Mutational analysis of a minibinder designed against an SDR family oxidoreductase

The target was an SDR family oxidoreductase from an Oscillospiraceae bacterium.

Target sequence: MSEAEKATLVVGADSDMGSEIIKGLSGVVIAHYCMYEEKLADLSGDGRKIVAVKGDLSSVEGINAFIGEVSSLGFEIDKLVHLPAAPAAPARFRDFDEARFSRDFNISLMSAALICKAFLPAMAKRKFGRVVFMLTSYNIGVPPKFLTNYVVCKYALEGLMKSLAAEYASKGITVNGTAPSMAETKFLSTLPGLSIEQNANANPTGRNATPADIAPTVLHLLSDNNEYITGAVVPITGGSAF

Starting minibinder sequence: MRLVLIKDEDADEFYLFDENGSFVRMSREQFDEFADAYADDPDIAALIARVQADGQGEVEYER

The predicted pose of the binder on its target:
Amino acid sequence: MSEAEKATLVVGADSDMGSEIIKGLSGVVIAHYCMYEEKLADLSGDGRKIVAVKGDLSSVEGINAFIGEVSSLGFEIDKLVHLPAAPAAPARFRDFDEARFSRDFNISLMSAALICKAFLPAMAKRKFGRVVFMLTSYNIGVPPKFLTNYVVCKYALEGLMKSLAAEYASKGITVNGTAPSMAETKFLSTLPGLSIEQNANANPTGRNATPADIAPTVLHLLSDNNEYITGAVVPITGGSAF
Amino acid sequence: MRLVLIKDEDADEFYLFDENGSFVRMSREQFDEFADAYADDPDIAALIARVQADGQGEVEYER
């Protein structure tokens, strides 16, 4: 049997954020997708090979099926990026829907926990790993109203990140999170700007973050050179939250 | 893209969310300006009618 080839696992890779991160990676990238496989189509090349794996992370059964498929590929996963979030489900708390919360929790948090359970022990045995979770600047200070599912799931994910950082620090593994400011869609950015305060206008830089603002920090935290940053939440907000 | 509009009745403000969870917060005056600006858009008009009736509404918006 030949030596197992190393790979970076990018969960939630079928997004603009995923594409931007993957463009900075080399070697084998196992790219998880659920709905938008086409976002992965042009990412191979220039010293990078994409292995796309479909997974429905909305249930434990779907998460375990995804883990099984990734495991069957035979790569040594030494780097992990966790990007999934359910689409926002804004609601007044009196309209809290436990079924929707369970779905959001599975996509955001349970998937991270089970995927880390599956792959971090082997990283620890090899004394090398790099794990990065996508958090949110909404959890810096007072979170916004009406985003209970999102806010709770991101706090839980931060808790998981710090717990794993503490447990695996002696094993050559760093575990960190980035907390970017939110990027509004085109519709929100085109509302009347003089009368309605846009997210971009409130930002000290006068603009919203883009994937290109966020990816370099994710890539550094994933790099072999990151031997000492662990358990960190890194705000990427242009100064709007810290 | 999904838009959600929620009235914060205690503060007399309106929150308009996109599917990423980004939002704008509007005073009553700003909400009226928004409603005027989109009076001829049937999807946004329906969203506005829903929030006025129920305090919350959502719409799948094709932009």

All structures and binding effects described here were inferred by computation, not observed in experiments.

Round 1 introduced Asn20His into a binder loop, and predicted binding was essentially unchanged. The asparagine had only grazed target Ala88, Met182, Ala183 and Thr185, and the histidine made similarly faint contact with target Ala88 and Tyr150. Elsewhere, binder Leu16 reached target Leu191, while some contacts with target Glu184 and Thr185 disappeared. The starting sequence remained the working design, the one on which each new mutation was made and against which it was judged.

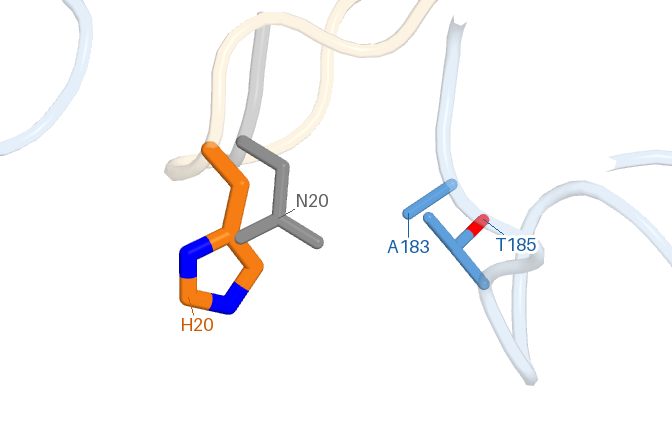
Asn20His near target Ala183 and Thr185, with the old side chain in gray, the new one in orange and target residues in blue. Each close-up shows one of several predicted models, with close polar atoms joined by dashes; the text follows the consensus of the predictions, so the two can differ.

In round 2, Tyr15Phe in the binder's second strand was expected neither to help nor to hurt. Both rings rested against target Phe146, suggesting that the tyrosine hydroxyl added little to this aromatic contact. Tyr15 was retained.

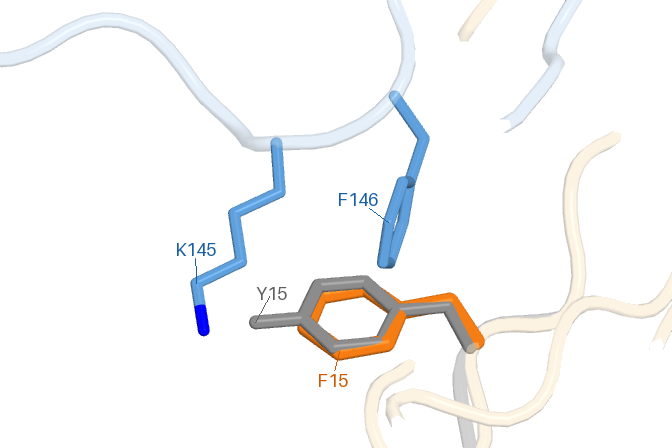
Tyr15Phe beside target Lys145 and Phe146.

Gly21Ala, in the third strand, gave a better predicted binder in round 3. The backbone hydrogen bond to target Tyr138 persisted, and the new methyl group settled against target Leu147 and Tyr150. It probably filled a small hydrophobic space, and alanine may also have steadied the strand, being less flexible than glycine. The gain came despite the loss of some contacts with target Glu184 and Thr185, and Ala21 entered the working design.

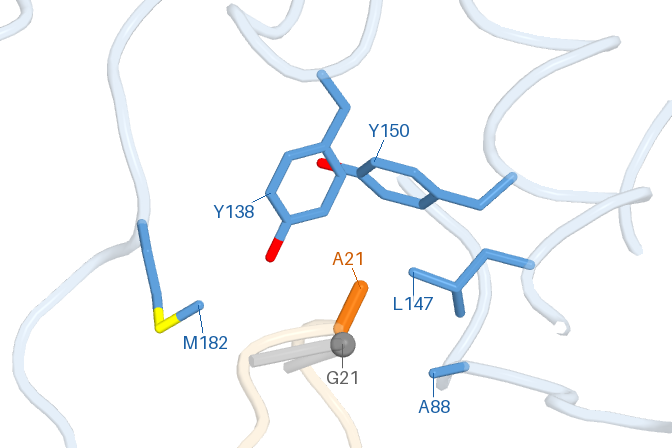
Gly21Ala among target Ala88, Tyr138, Leu147, Tyr150 and Met182.

Round 4 tested Ala37Asn in the first helix, with no appreciable effect on predicted binding. Alanine had sat against target Pro192, whereas the more polar asparagine only skimmed Pro192 and Gly193. Binder Ser22 meanwhile gained contact with target Thr185. The mutation was not kept.

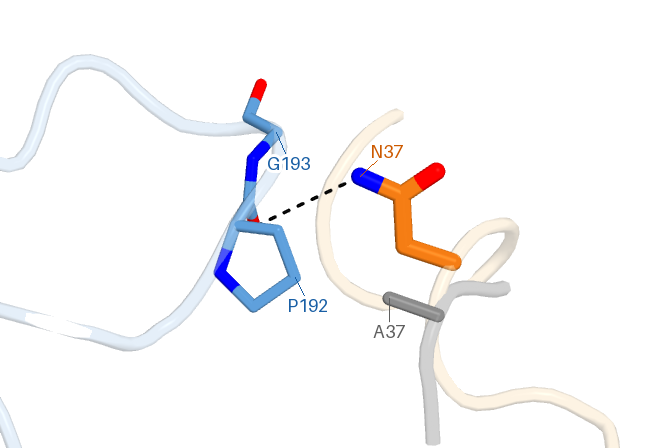
Ala37Asn next to target Pro192 and Gly193.

In round 5, Phe17Lys in the second strand produced a far poorer predicted binder. Phenylalanine had nestled among target Pro90, Phe146 and Leu147, a nonpolar cluster well suited to an aromatic ring. The lysine variant could not be placed reliably on the target, so its contacts were unknown. A likely explanation is that it removed central hydrophobic packing and introduced a charge that would be costly to bury. Phe17 stayed.

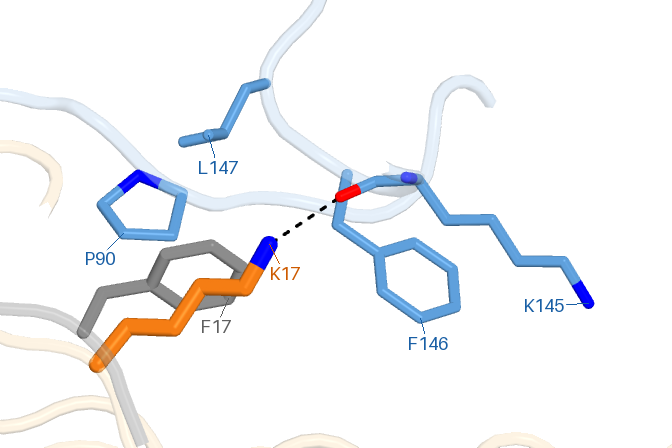
Phe17Lys with target Pro90, Lys145, Phe146 and Leu147.

Round 6 combined Glu19Lys in a loop with Phe23Leu in the third strand, and the pair was expected to hurt binding. Binder position 19 kept its hydrogen bond to target Ala88, which involved only backbone atoms. Phe23 had contacted target Tyr138, Pro144 and Met182 and formed a backbone hydrogen bond to Asn199, but leucine retained only Pro144. The backbone hydrogen bond from binder Asp54 to target Arg92 was also lost. Removal of the ring was a plausible cause, although its effect could not be separated from the charge reversal at position 19. Both mutations were discarded.

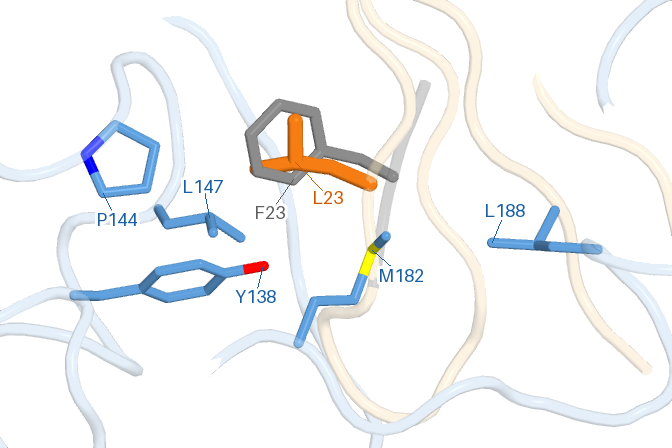
Phe23Leu with target Tyr138, Pro144, Leu147, Met182 and Leu188.

The round 7 variant, Asp8Gly in the first strand, was a poorer predicted binder. Aspartate had formed a salt bridge with target Lys145 and leaned against Phe146, which glycine scarcely reached. Binder Glu13 took up a salt bridge with Lys145, but this apparently did not make up for the missing side chain or for any added flexibility in the strand. Asp8 was preserved.

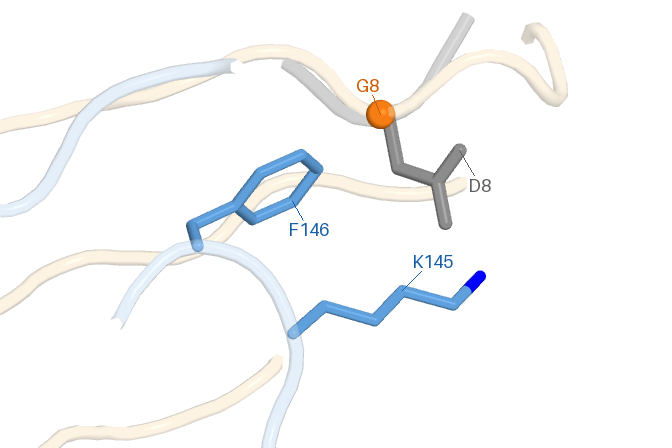
Asp8Gly beside target Lys145 and Phe146.

Round 8 paired Val24Trp in the third strand with Glu33Leu in the first helix and left predicted binding about where it was. Tryptophan maintained the valine's contacts with target Leu191 and Ser195 and extended to Asn199. Glu33 had no consistent target partner, and leucine merely brushed target Leu194. The added hydrophobic surface brought no evident net benefit, and neither mutation was adopted.

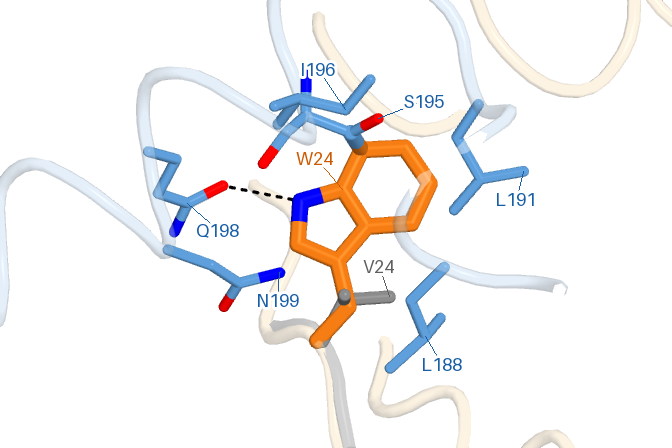
Val24Trp near target Leu188, Leu191, Ser195, Ile196, Gln198 and Asn199.

In round 9, Tyr38Asn in the first helix was expected to help binding. Tyrosine had lain against target Leu191 and Pro192. The smaller asparagine stayed in contact with Pro192 and formed a hydrogen bond to its backbone, where the carbonyl is a natural partner for an amide donor.

Other contacts shifted as well. Binder Phe34 reached target Leu194, binder Tyr61 reached target Leu191, and binder Gln56 formed a hydrogen bond to the backbone of target Arg92. Conversely, binder Phe23 and Gln30 lost contact with target Tyr138 and Leu194, respectively. The benefit may therefore have come from both the new bond and the surrounding repacking. Asn38 joined Ala21 in the working design.

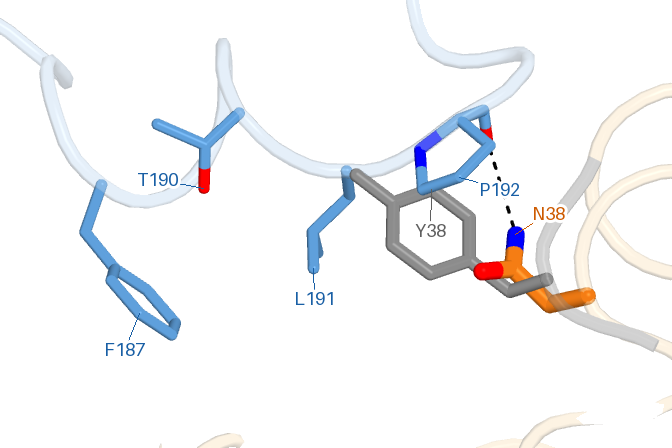
Tyr38Asn alongside target Phe187, Thr190, Leu191 and Pro192.

Tyr61His, in the fourth strand, made little predicted difference in round 10. Histidine preserved the contact with target Phe187 but gave up Leu191, while binder Leu16 gained contact with target Leu194. A smaller, more polar ring thus seemed tolerable here, but the working design kept Tyr61.

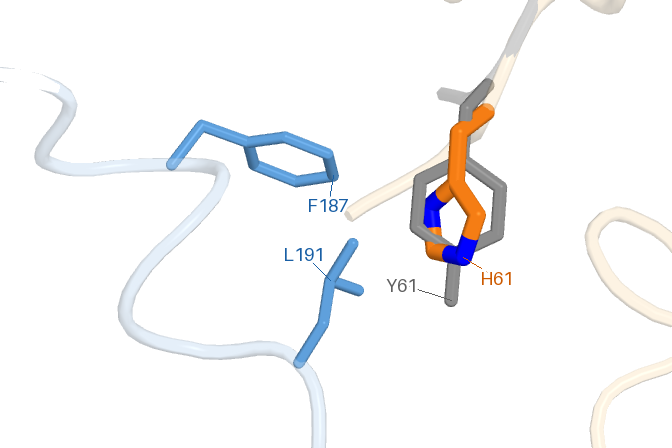
Tyr61His next to target Phe187 and Leu191.

Round 11 brought together Tyr15Trp in the second strand and Gln56Val in the fourth, yielding a better predicted binder. Where tyrosine had engaged only target Phe146, the larger indole spread across Pro144, Lys145 and Phe146. Valine replaced the glutamine's hydrogen bond to the backbone of target Arg92 with packing against that residue. Binder Phe23 regained target Tyr138, and binder Ala21 lost target Leu147. Broader coverage of the target loop and valine's preference for strands could each have contributed, but neither mutation was tested alone. Both were carried forward.

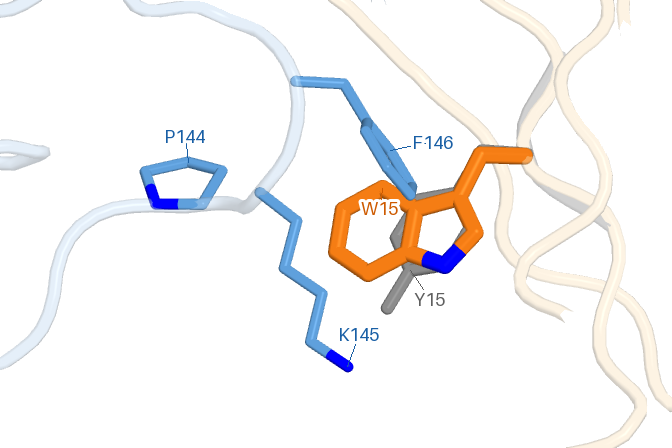
Tyr15Trp with target Pro144, Lys145 and Phe146.

In round 12, Phe23Tyr in the third strand was predicted to be neutral. Tyrosine met target Tyr138, Pro144 and Met182 just as phenylalanine had, consistent with the ring providing the contact and the hydroxyl adding little. Phe23 remained in place.

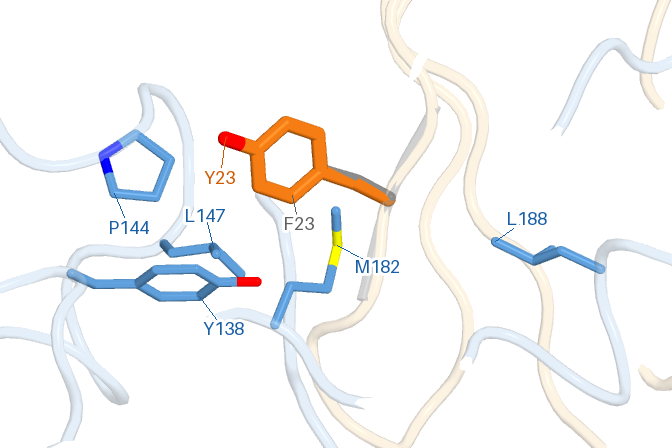
Phe23Tyr among target Tyr138, Pro144, Leu147, Met182 and Leu188.

Round 13 placed Val4Thr in the first strand, giving a comparable predicted binder. Both side chains rested on target Pro90, probably because their similar branched shapes mattered more there than their polarity. The mutation was set aside.

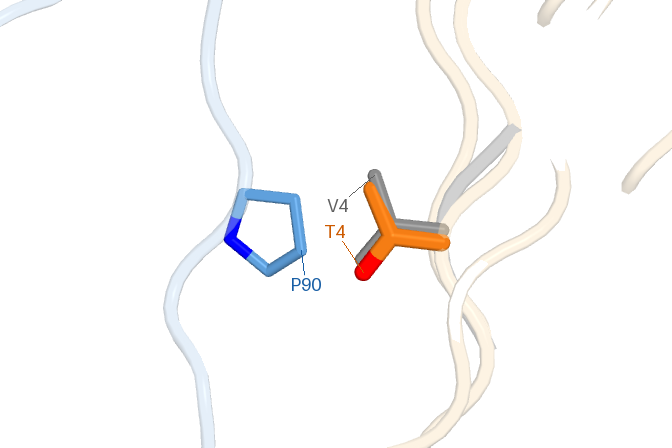
Val4Thr beside target Pro90.

Lys7His, also in the first strand, had no notable effect on the prediction in round 14. Neither residue made lasting contact with the target, which fitted a position lying outside the interface. The working design was unchanged.

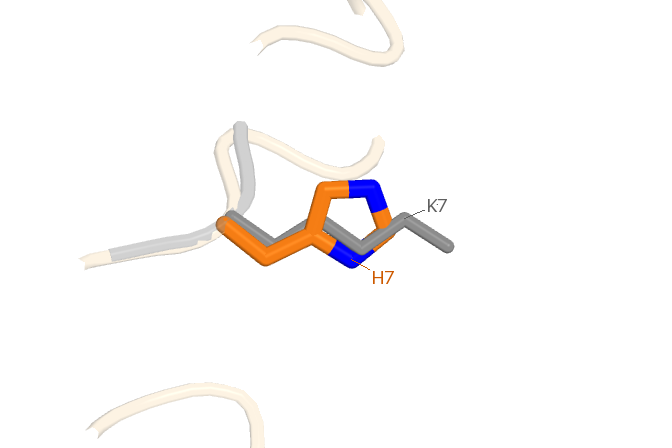
Lys7His, with no target residue near enough to be drawn.

Round 15 combined Asn20His and Phe23Tyr, and expected binding stayed level with that of the working design. Asn20 had no persistent target contact in this background, and histidine only lightly met target Ala88. Tyr23 kept the ring's contacts with target Tyr138, Pro144 and Met182 and added a backbone hydrogen bond to Asn199, while binder Ala21 recovered target Leu147. The contacts did not explain why these additions brought no gain, but the result matched that of each mutation alone. Neither was kept.

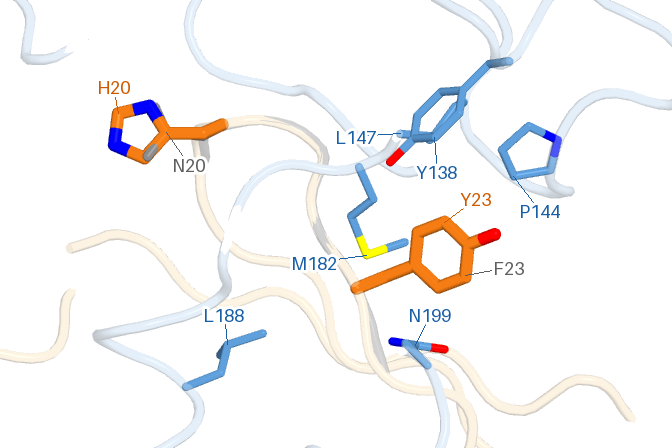
Phe23Tyr and Asn20His with target Tyr138, Pro144, Leu147, Met182, Leu188 and Asn199.

The best design overall was the working design from round 11, carrying Tyr15Trp, Gly21Ala, Tyr38Asn and Gln56Val. It was a far better predicted binder than the starting sequence, and its interface was modelled with confidence.

Final sequence: MRLVLIKDEDADEFWLFDENASFVRMSREQFDEFADANADDPDIAALIARVQADGVGEVEYER

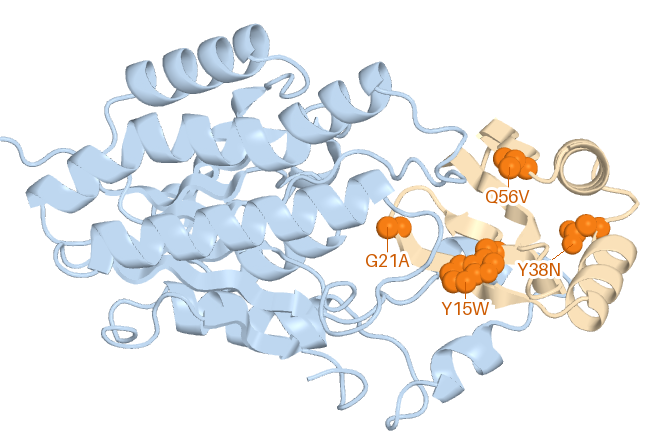
The whole final complex, with the target in pale blue, the binder in pale orange and side chains that differ from the start as orange spheres.

Taken together, the predictions favor a binder whose strands present hydrophobic side chains to target Pro90, Tyr138 and the loop from Pro144 to Leu147. At the center, they favor phenylalanine at binder position 17, alanine over glycine at 21, and an aromatic ring at 23, where phenylalanine and tyrosine were equivalent. Aspartate is preferred to glycine at binder position 8, opposite target Lys145. Tryptophan at binder position 15 and valine at 56 are favored as a pair. Along the target segment from Phe187 to Leu194, the models place binder Leu16, Phe34 and Tyr61 against nonpolar side chains and favor asparagine at position 38, within hydrogen-bonding reach of the backbone of target Pro192.

The predictions argue most strongly against lysine at binder position 17, and also against glycine at 8 and the combination of Lys19 with Leu23. The substitutions tried at binder positions 4, 7, 20, 37 and 61, and jointly at 24 and 33, were tolerated but offered no expected advantage.